Target, methylmalonyl-CoA epimerase: MDTCIHHIAIAVHDLDAALTFYRDVLGLEVVERRAVPEEGVEIAFLPVGEGKIELLQPLSEEGGVARFLEKRGEGMHHVCLRVSDIEAAMERLRAAGARLLSEEPQVGARGTRYAFIHPKSAHGVLLELYEVAE

Starting nanobody, numbered sequentially along its chain: QWQLVESGGGLVQAGGSLRLSCTASGFTSGNYLIGWYRQTAGNEREWVAFIYRGGGTDYADSVKGRFTISRDNAKNTVYLQMNSLKPEDTAVYYCAAHVYGRYFFDEYWGQGTPVTVSS

Here is the predicted structure of the unmutated complex.
Amino acid sequence: MDTCIHHIAIAVHDLDAALTFYRDVLGLEVVERRAVPEEGVEIAFLPVGEGKIELLQPLSEEGGVARFLEKRGEGMHHVCLRVSDIEAAMERLRAAGARLLSEEPQVGARGTRYAFIHPKSAHGVLLELYEVAE
Amino acid sequence: QWQLVESGGGLVQAGGSLRLSCTASGFTSGNYLIGWYRQTAGNEREWVAFIYRGGGTDYADSVKGRFTISRDNAKNTVYLQMNSLKPEDTAVYYCAAHVYGRYFFDEYWGQGTPVTVSS
Repeated sequence: MDTCIHHIAIAVHDLDAALTFYRDVLGLEVVERRAVPEEGVEIAFLPVGEGKIELLQPLSEEGGVARFLEKRGEGMHHVCLRVSDIEAAMERLRAAGARLLSEEPQVGARGTRYAFIHPKSAHGVLLELYEVAE
Repeated sequence: QWQLVESGGGLVQAGGSLRLSCTASGFTSGNYLIGWYRQTAGNEREWVAFIYRGGGTDYADSVKGRFTISRDNAKNTVYLQMNSLKPEDTAVYYCAAHVYGRYFFDEYWGQGTPVTVSS
């Protein structure tokens, strides 16, 4: 199975403030920055090797990232792994006793298929699978 | 905001049956699943069963064949039918909603309903 880190997501209060560290101090390049109003977030992707850091800022006091920040403060939100065949990956995980949050892959706005694994199955990490075909 | 209220717990003799209910309200939208958990004093909550939004179900090995999770969407209610009860099933039973999306994972819990299975 050809599995790589797609991204590590980090929740922050203010993207511009976070970029003073990640872009200006660490020297990482921002390759994408955009609002995702349907998910209530603004995101920025910064490549690191073959993977990315994804910074997440809430667009309002409502929504999941805002709730994360209120409970946990700034920090790591989830880890996303890319897989070439998400249905095969989910089948393997289910057969091994992992708790999936959905029966089938979900489909994102751009058509990308994804799925989440319950954090208790991944030692406290919210784990996401993204399907990236070769 | 999700709110969950369990009911149906009580005292029952071994071999008997109980049906627990979990009424959910305050749905905002998105993807979710509903689960039952149980807890004895001094221990972590033990997963019992899931029902997915699409109707599929999963069970812990300790309850397979004895417990059945089901849902009435018109009433926003999830049931746990517990048959062939054993003293080991004595616990406080909790209903939980696992609400998830691209950028969030939230858990909402009811207050719990106690179940005592006497020998």

Every structure and binding outcome described here is a computational prediction, not a measurement.

## Trial 1

With G to S at position 54 and F to Q at position 104, the binder is predicted to be a far stronger hit than the starting design. In CDR2, S54 hydrogen-bonds to target E103, while binder G56 stops doing so. In CDR3, Q104 rests against target G64 as the phenylalanine did, and binder Y103 shifts its backbone hydrogen bond from target H77 to V65. Either replacement could explain the gain. This design becomes the reference, the best so far, on which further replacements are made.

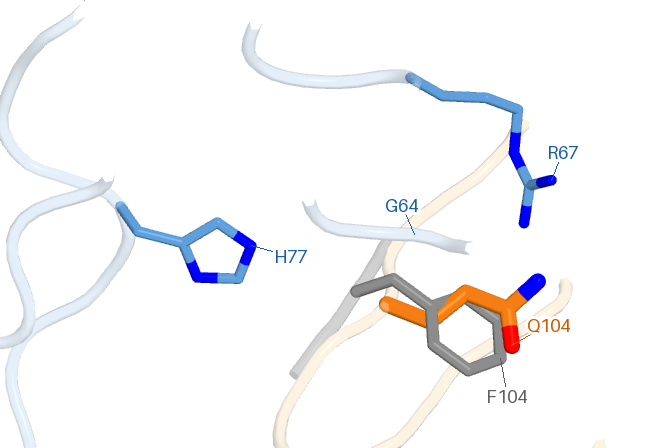
F to Q at position 104 (old side chain gray, new orange), with target G64, R67 and H77 in blue. Throughout, dashed lines are the polar contacts of just the one model drawn; the text counts only contacts that most of the models share.

## Trial 2

Modelling suggests that Y to N at position 103 with Y to L at position 108, both in CDR3, hinders recognition of the target. N103 hydrogen-bonds to target E39 and E54 but no longer reaches V41 and I43, probably leaving that hydrophobic patch poorly covered. L108 gives up a marginal contact with target R67. The reference stands.

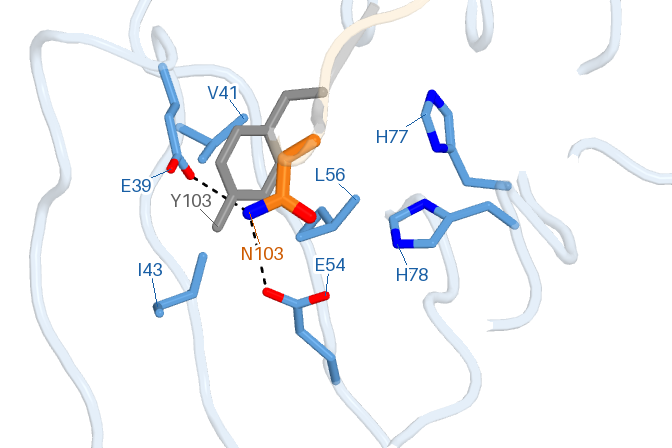
Y to N at position 103, with target E39, V41, I43 and E54.

## Trial 3

As for Y to L at position 52 and Y to M at position 103, predicted binding ends up far worse. L52 keeps the tyrosine's packing but loses its hydrogen bond to the target L100 backbone. M103 loses target I43 and E54, suggesting that a flexible chain substitutes poorly for the ring. Neither is kept.

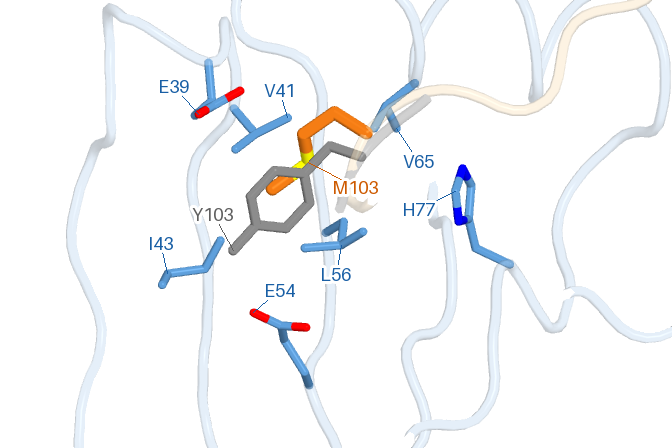
Y to M at position 103, with target V41, I43, E54 and L56.

## Trial 4

The variant with S to R at position 54 and Y to L at position 103 is predicted to engage the target far less strongly than the reference. R54 trades the hydrogen bond to target E103 for a salt bridge with E104. L103, like methionine, misses target I43 and E54, so hydrophobicity alone seems insufficient. Both are dropped.

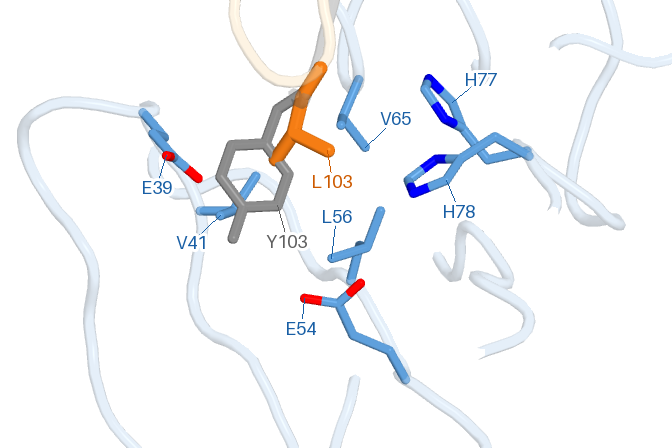
Y to L at position 103, with target V41, E54, L56 and V65.

## Trial 5

With Y to F at position 100 and R to E at position 102, both in CDR3, the binder is a stronger predicted hit than the reference. F100 stays against target L101 and F116 but loses Q106 and the bond to the L101 backbone. E102 gives up a salt bridge with target E128, instead hydrogen-bonding to target Y130 and, through its own backbone, to E39 and Y114. Binder Y103 gains target R34, V36 and a backbone bond to E39, releasing the one to V65.

A better-seated loop may outweigh placing E102 near the like charge of target E39. Both replacements enter the reference.

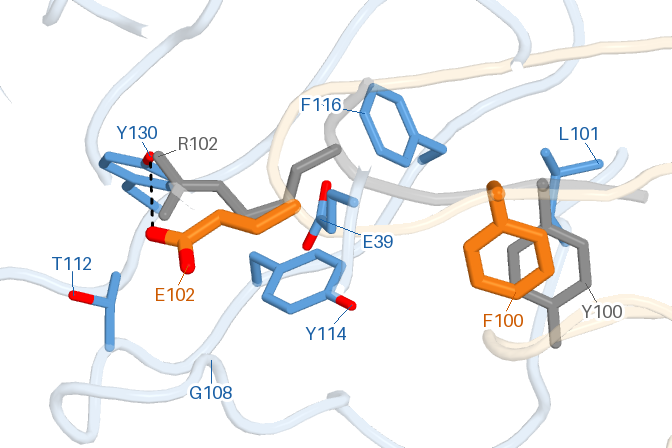
Y to F at position 100 and R to E at position 102, with target E39, L101, Y114 and Y130.

## Trial 6

The model suggests that F to S at position 100 with D to A at position 106 impairs recognition. S100 hydrogen-bonds to target Q106 but leaves L101, while A106, further along CDR3, cannot keep the salt bridge with target R67. Either loss could matter, and the reference is unchanged.

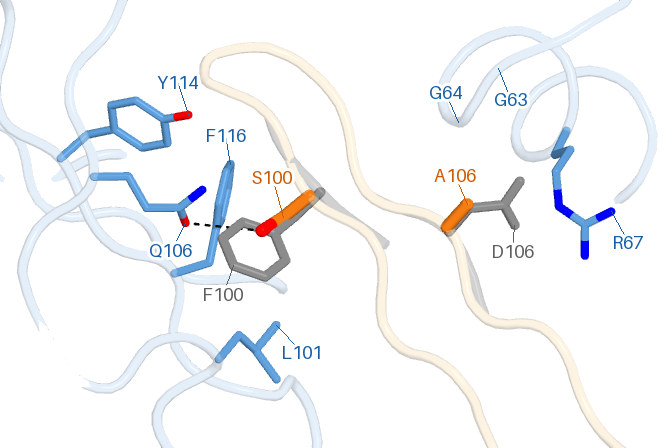
F to S at position 100 and D to A at position 106, with target R67, L101 and Q106.

## Trial 7

For Y to T at position 103 and Q to L at position 104, computed binding comes out far worse. T103 bonds to target E39 but abandons R34, V36, V41, I43, E54 and L56, presumably being too short. L104 loses the glutamine's hydrogen bond to the target G64 backbone. Neither carries forward.

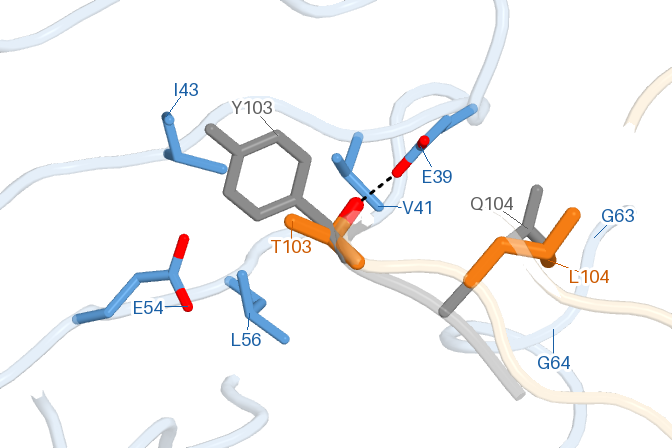
Y to T at position 103 and Q to L at position 104, with target E39, I43 and G64.

## Trial 8

The variant carrying G to Q at position 56 and E to D at position 102 is expected to bind less strongly than the reference. Q56 reaches target E103 with its side chain, where glycine used its backbone. D102 preserves the glutamate's hydrogen bonds, but its charge lies near target E128 instead of E39, possibly a costlier repulsion. The reference stays.

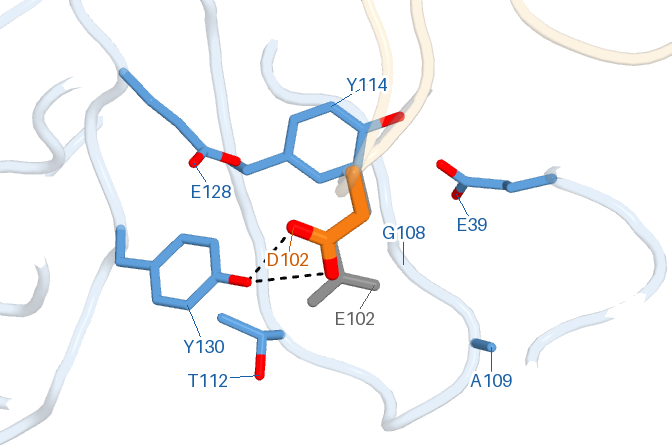
E to D at position 102, with target E39, Y114, E128 and Y130.

## Trial 9

With Y to D at position 52 and F to M at position 105, the binder is a weaker predicted hit. D52 exchanges ring packing along target L101, S102 and E103 for a bond to the E103 backbone, bringing like charges together. In CDR3, M105 retains target L126 but loses L101 and P119. Reduced nonpolar contact is a plausible cause, and both are discarded.

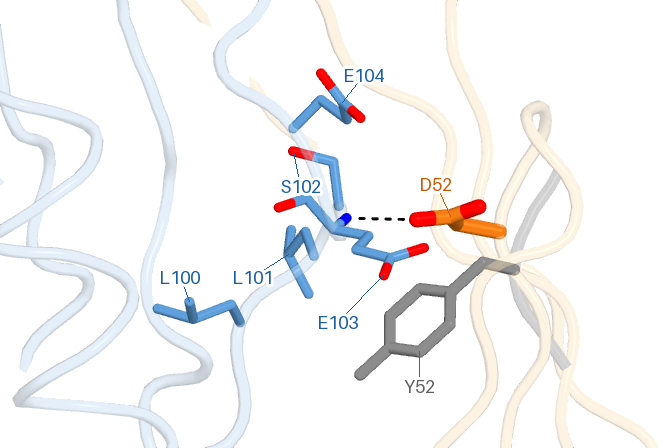
Y to D at position 52, with target L101, S102 and E103.

## Trial 10

Modelling indicates that E to F at position 102 with D to E at position 106 hinders recognition. F102 lies among target Y114, F116 and Y130 without the glutamate's hydrogen bonds. E106 leaves target G64 but preserves the R67 salt bridge, making position 102 the likelier cause. The reference holds.

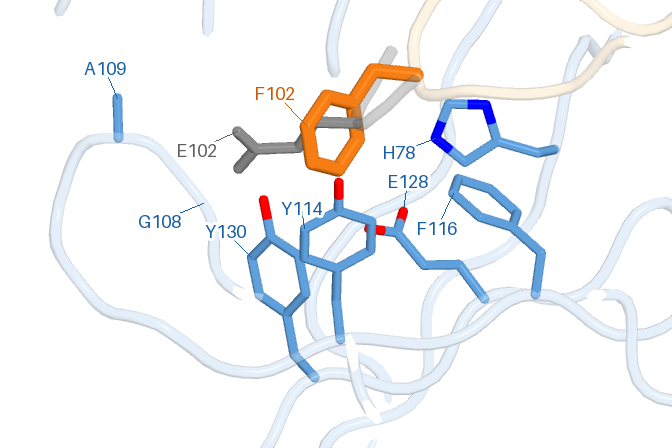
E to F at position 102, with target Y114, F116, E128 and Y130.

## Trial 11

As for E to P at position 102 and Q to Y at position 104, predicted binding ends up far worse. Proline, lacking a backbone NH and a polar side chain, loses the bonds to target E39, Y114 and Y130. Y104 touches target G64 without hydrogen-bonding to it. Neither is adopted.

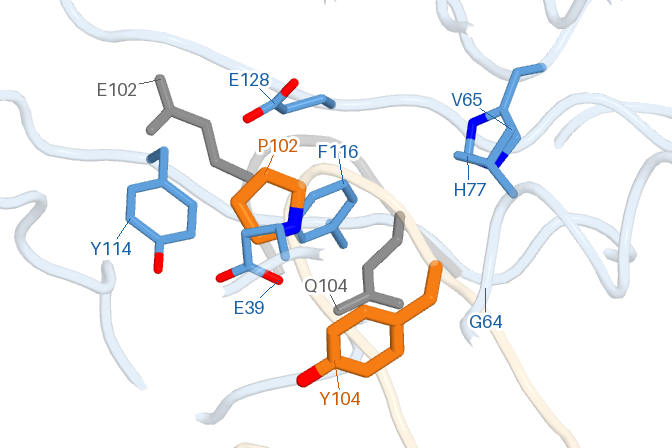
E to P at position 102 and Q to Y at position 104, with target E39, G64 and Y114.

## Trial 12

The variant with L to A at position 33 and E to R at position 102 engages the target less strongly in the model. A33, in CDR1, only grazes target L101, against which leucine sat. R102 recovers the salt bridge with target E128, but binder positions 102 and 103 lose their backbone bonds to target E39, which may matter more. Both are set aside.

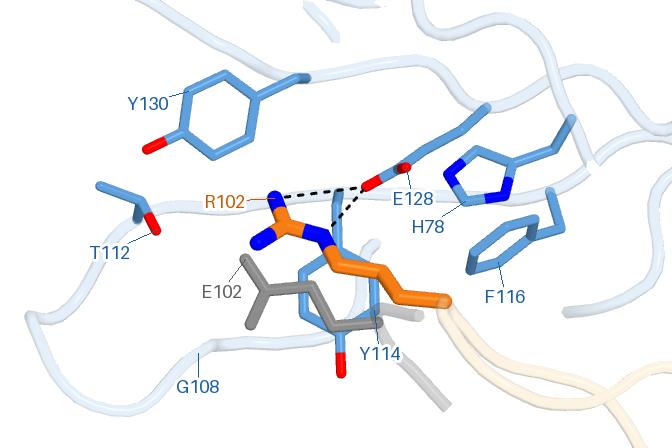
E to R at position 102, with target Y114, F116, E128 and Y130.

## Trial 13

With G to I at position 101 and D to Y at position 106, the binder is a far weaker predicted hit. Neither new residue makes lasting contact, and the salt bridge with target R67 disappears. G101 hardly met the target, so its value may lie in letting CDR3 bend. The reference remains.

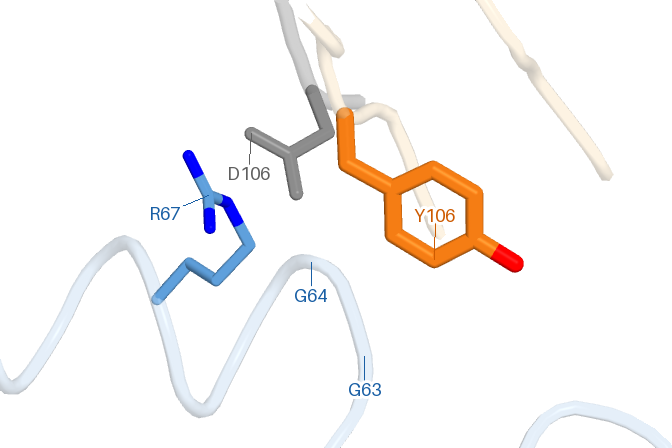
D to Y at position 106, with target G63, G64 and R67.

## Trial 14

The model suggests that Y to F at position 52 with E to G at position 102 greatly hinders recognition. F52 keeps the tyrosine's contacts, whereas G102 loses the bonds to target E39, Y114 and Y130. This points to position 102, where glycine may loosen the loop. Neither is retained.

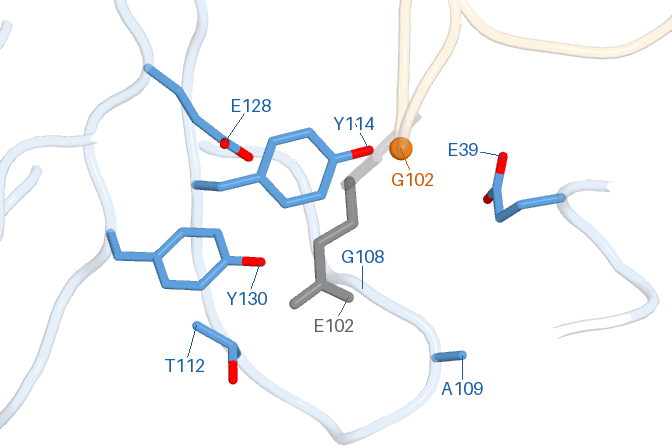
E to G at position 102, with target E39, Y114 and Y130.

## Trial 15

For F to N at position 50 and Y to F at position 103, predicted binding comes out better. N50, in CDR2, largely withdraws from target R99, which now hydrogen-bonds to binder framework residue Y37. F103 loses the bond to target R34 but keeps the ring's packing, suggesting that the hydroxyl is dispensable. The contributions cannot be separated, and both replacements enter the reference.

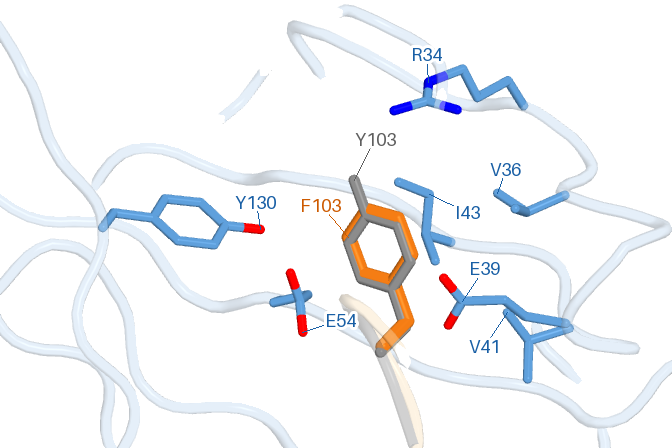
Y to F at position 103, with target R34, V36, V41 and I43.

## Trial 16

The variant with N to H at position 31 and F to N at position 105 is predicted to engage the target less strongly than the reference. H31, in CDR1, keeps target Q106 and adds a bond to Y114. N105 leaves target L101 and P119 for F68 and H77, and binder E102 loses its backbone bond to target E39. The new contacts apparently do not compensate, and both replacements are dropped.

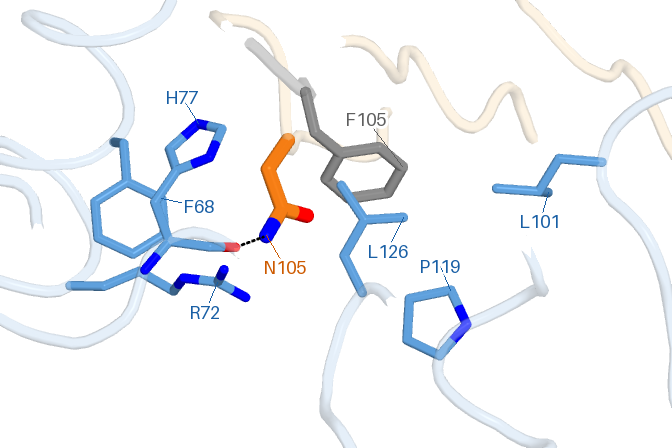
F to N at position 105, with target F68, H77, L101 and P119.

## Trial 17

With E to R at position 102 and Q to F at position 104, the binder is a far weaker predicted hit. R102 pairs with target E128 but approaches positively charged R34 and forfeits the backbone bonds to E39 and Y114. F104 loses target E39 and the hydrogen bond to G64. The reference is unchanged.

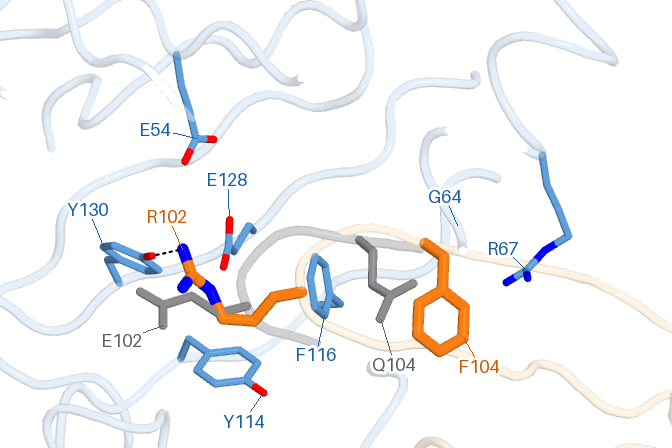
E to R at position 102 and Q to F at position 104, with target G64, Y114 and E128.

## Final design

The best design, from trial 15: QWQLVESGGGLVQAGGSLRLSCTASGFTSGNYLIGWYRQTAGNEREWVANIYRSGGTDYADSVKGRFTISRDNAKNTVYLQMNSLKPEDTAVYYCAAHVFGEFQFDEYWGQGTPVTVSS

It carries N50, S54, F100, E102, F103 and Q104, and is predicted to bind far better than the start, with a confidently modelled interface.

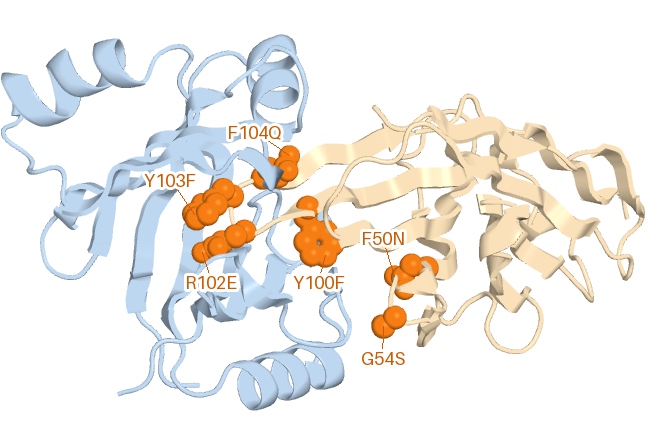
The final complex, target pale blue and binder pale orange, with side chains that differ from the start as orange spheres.

## What the predictions favor

Replacements come in pairs throughout, so single-position preferences are inferences. CDR3 carries most of the interface. The predictions favor an aromatic ring at binder position 103, spread over target V36, V41, I43 and L56, and glutamate at 102, hydrogen-bonded to target E39, Y114 and Y130. Phenylalanines at 100 and 105 cover the nonpolar surface around target L101. Glycine suits 101, glutamine at 104 bonds to target G64, and aspartate at 106 pairs with target R67. In CDR2, tyrosine at 52 and serine at 54 suit the target loop around E103, while 50 needs no ring.

The predictions disfavor designs with nonaromatic residues at 103, bulk at 101, hydrophobic residues at 104, no charge at 106, or loss of the rings at 52, 100 and 105. Every design that replaces E102 also fares worse, even when arginine supplies a salt bridge.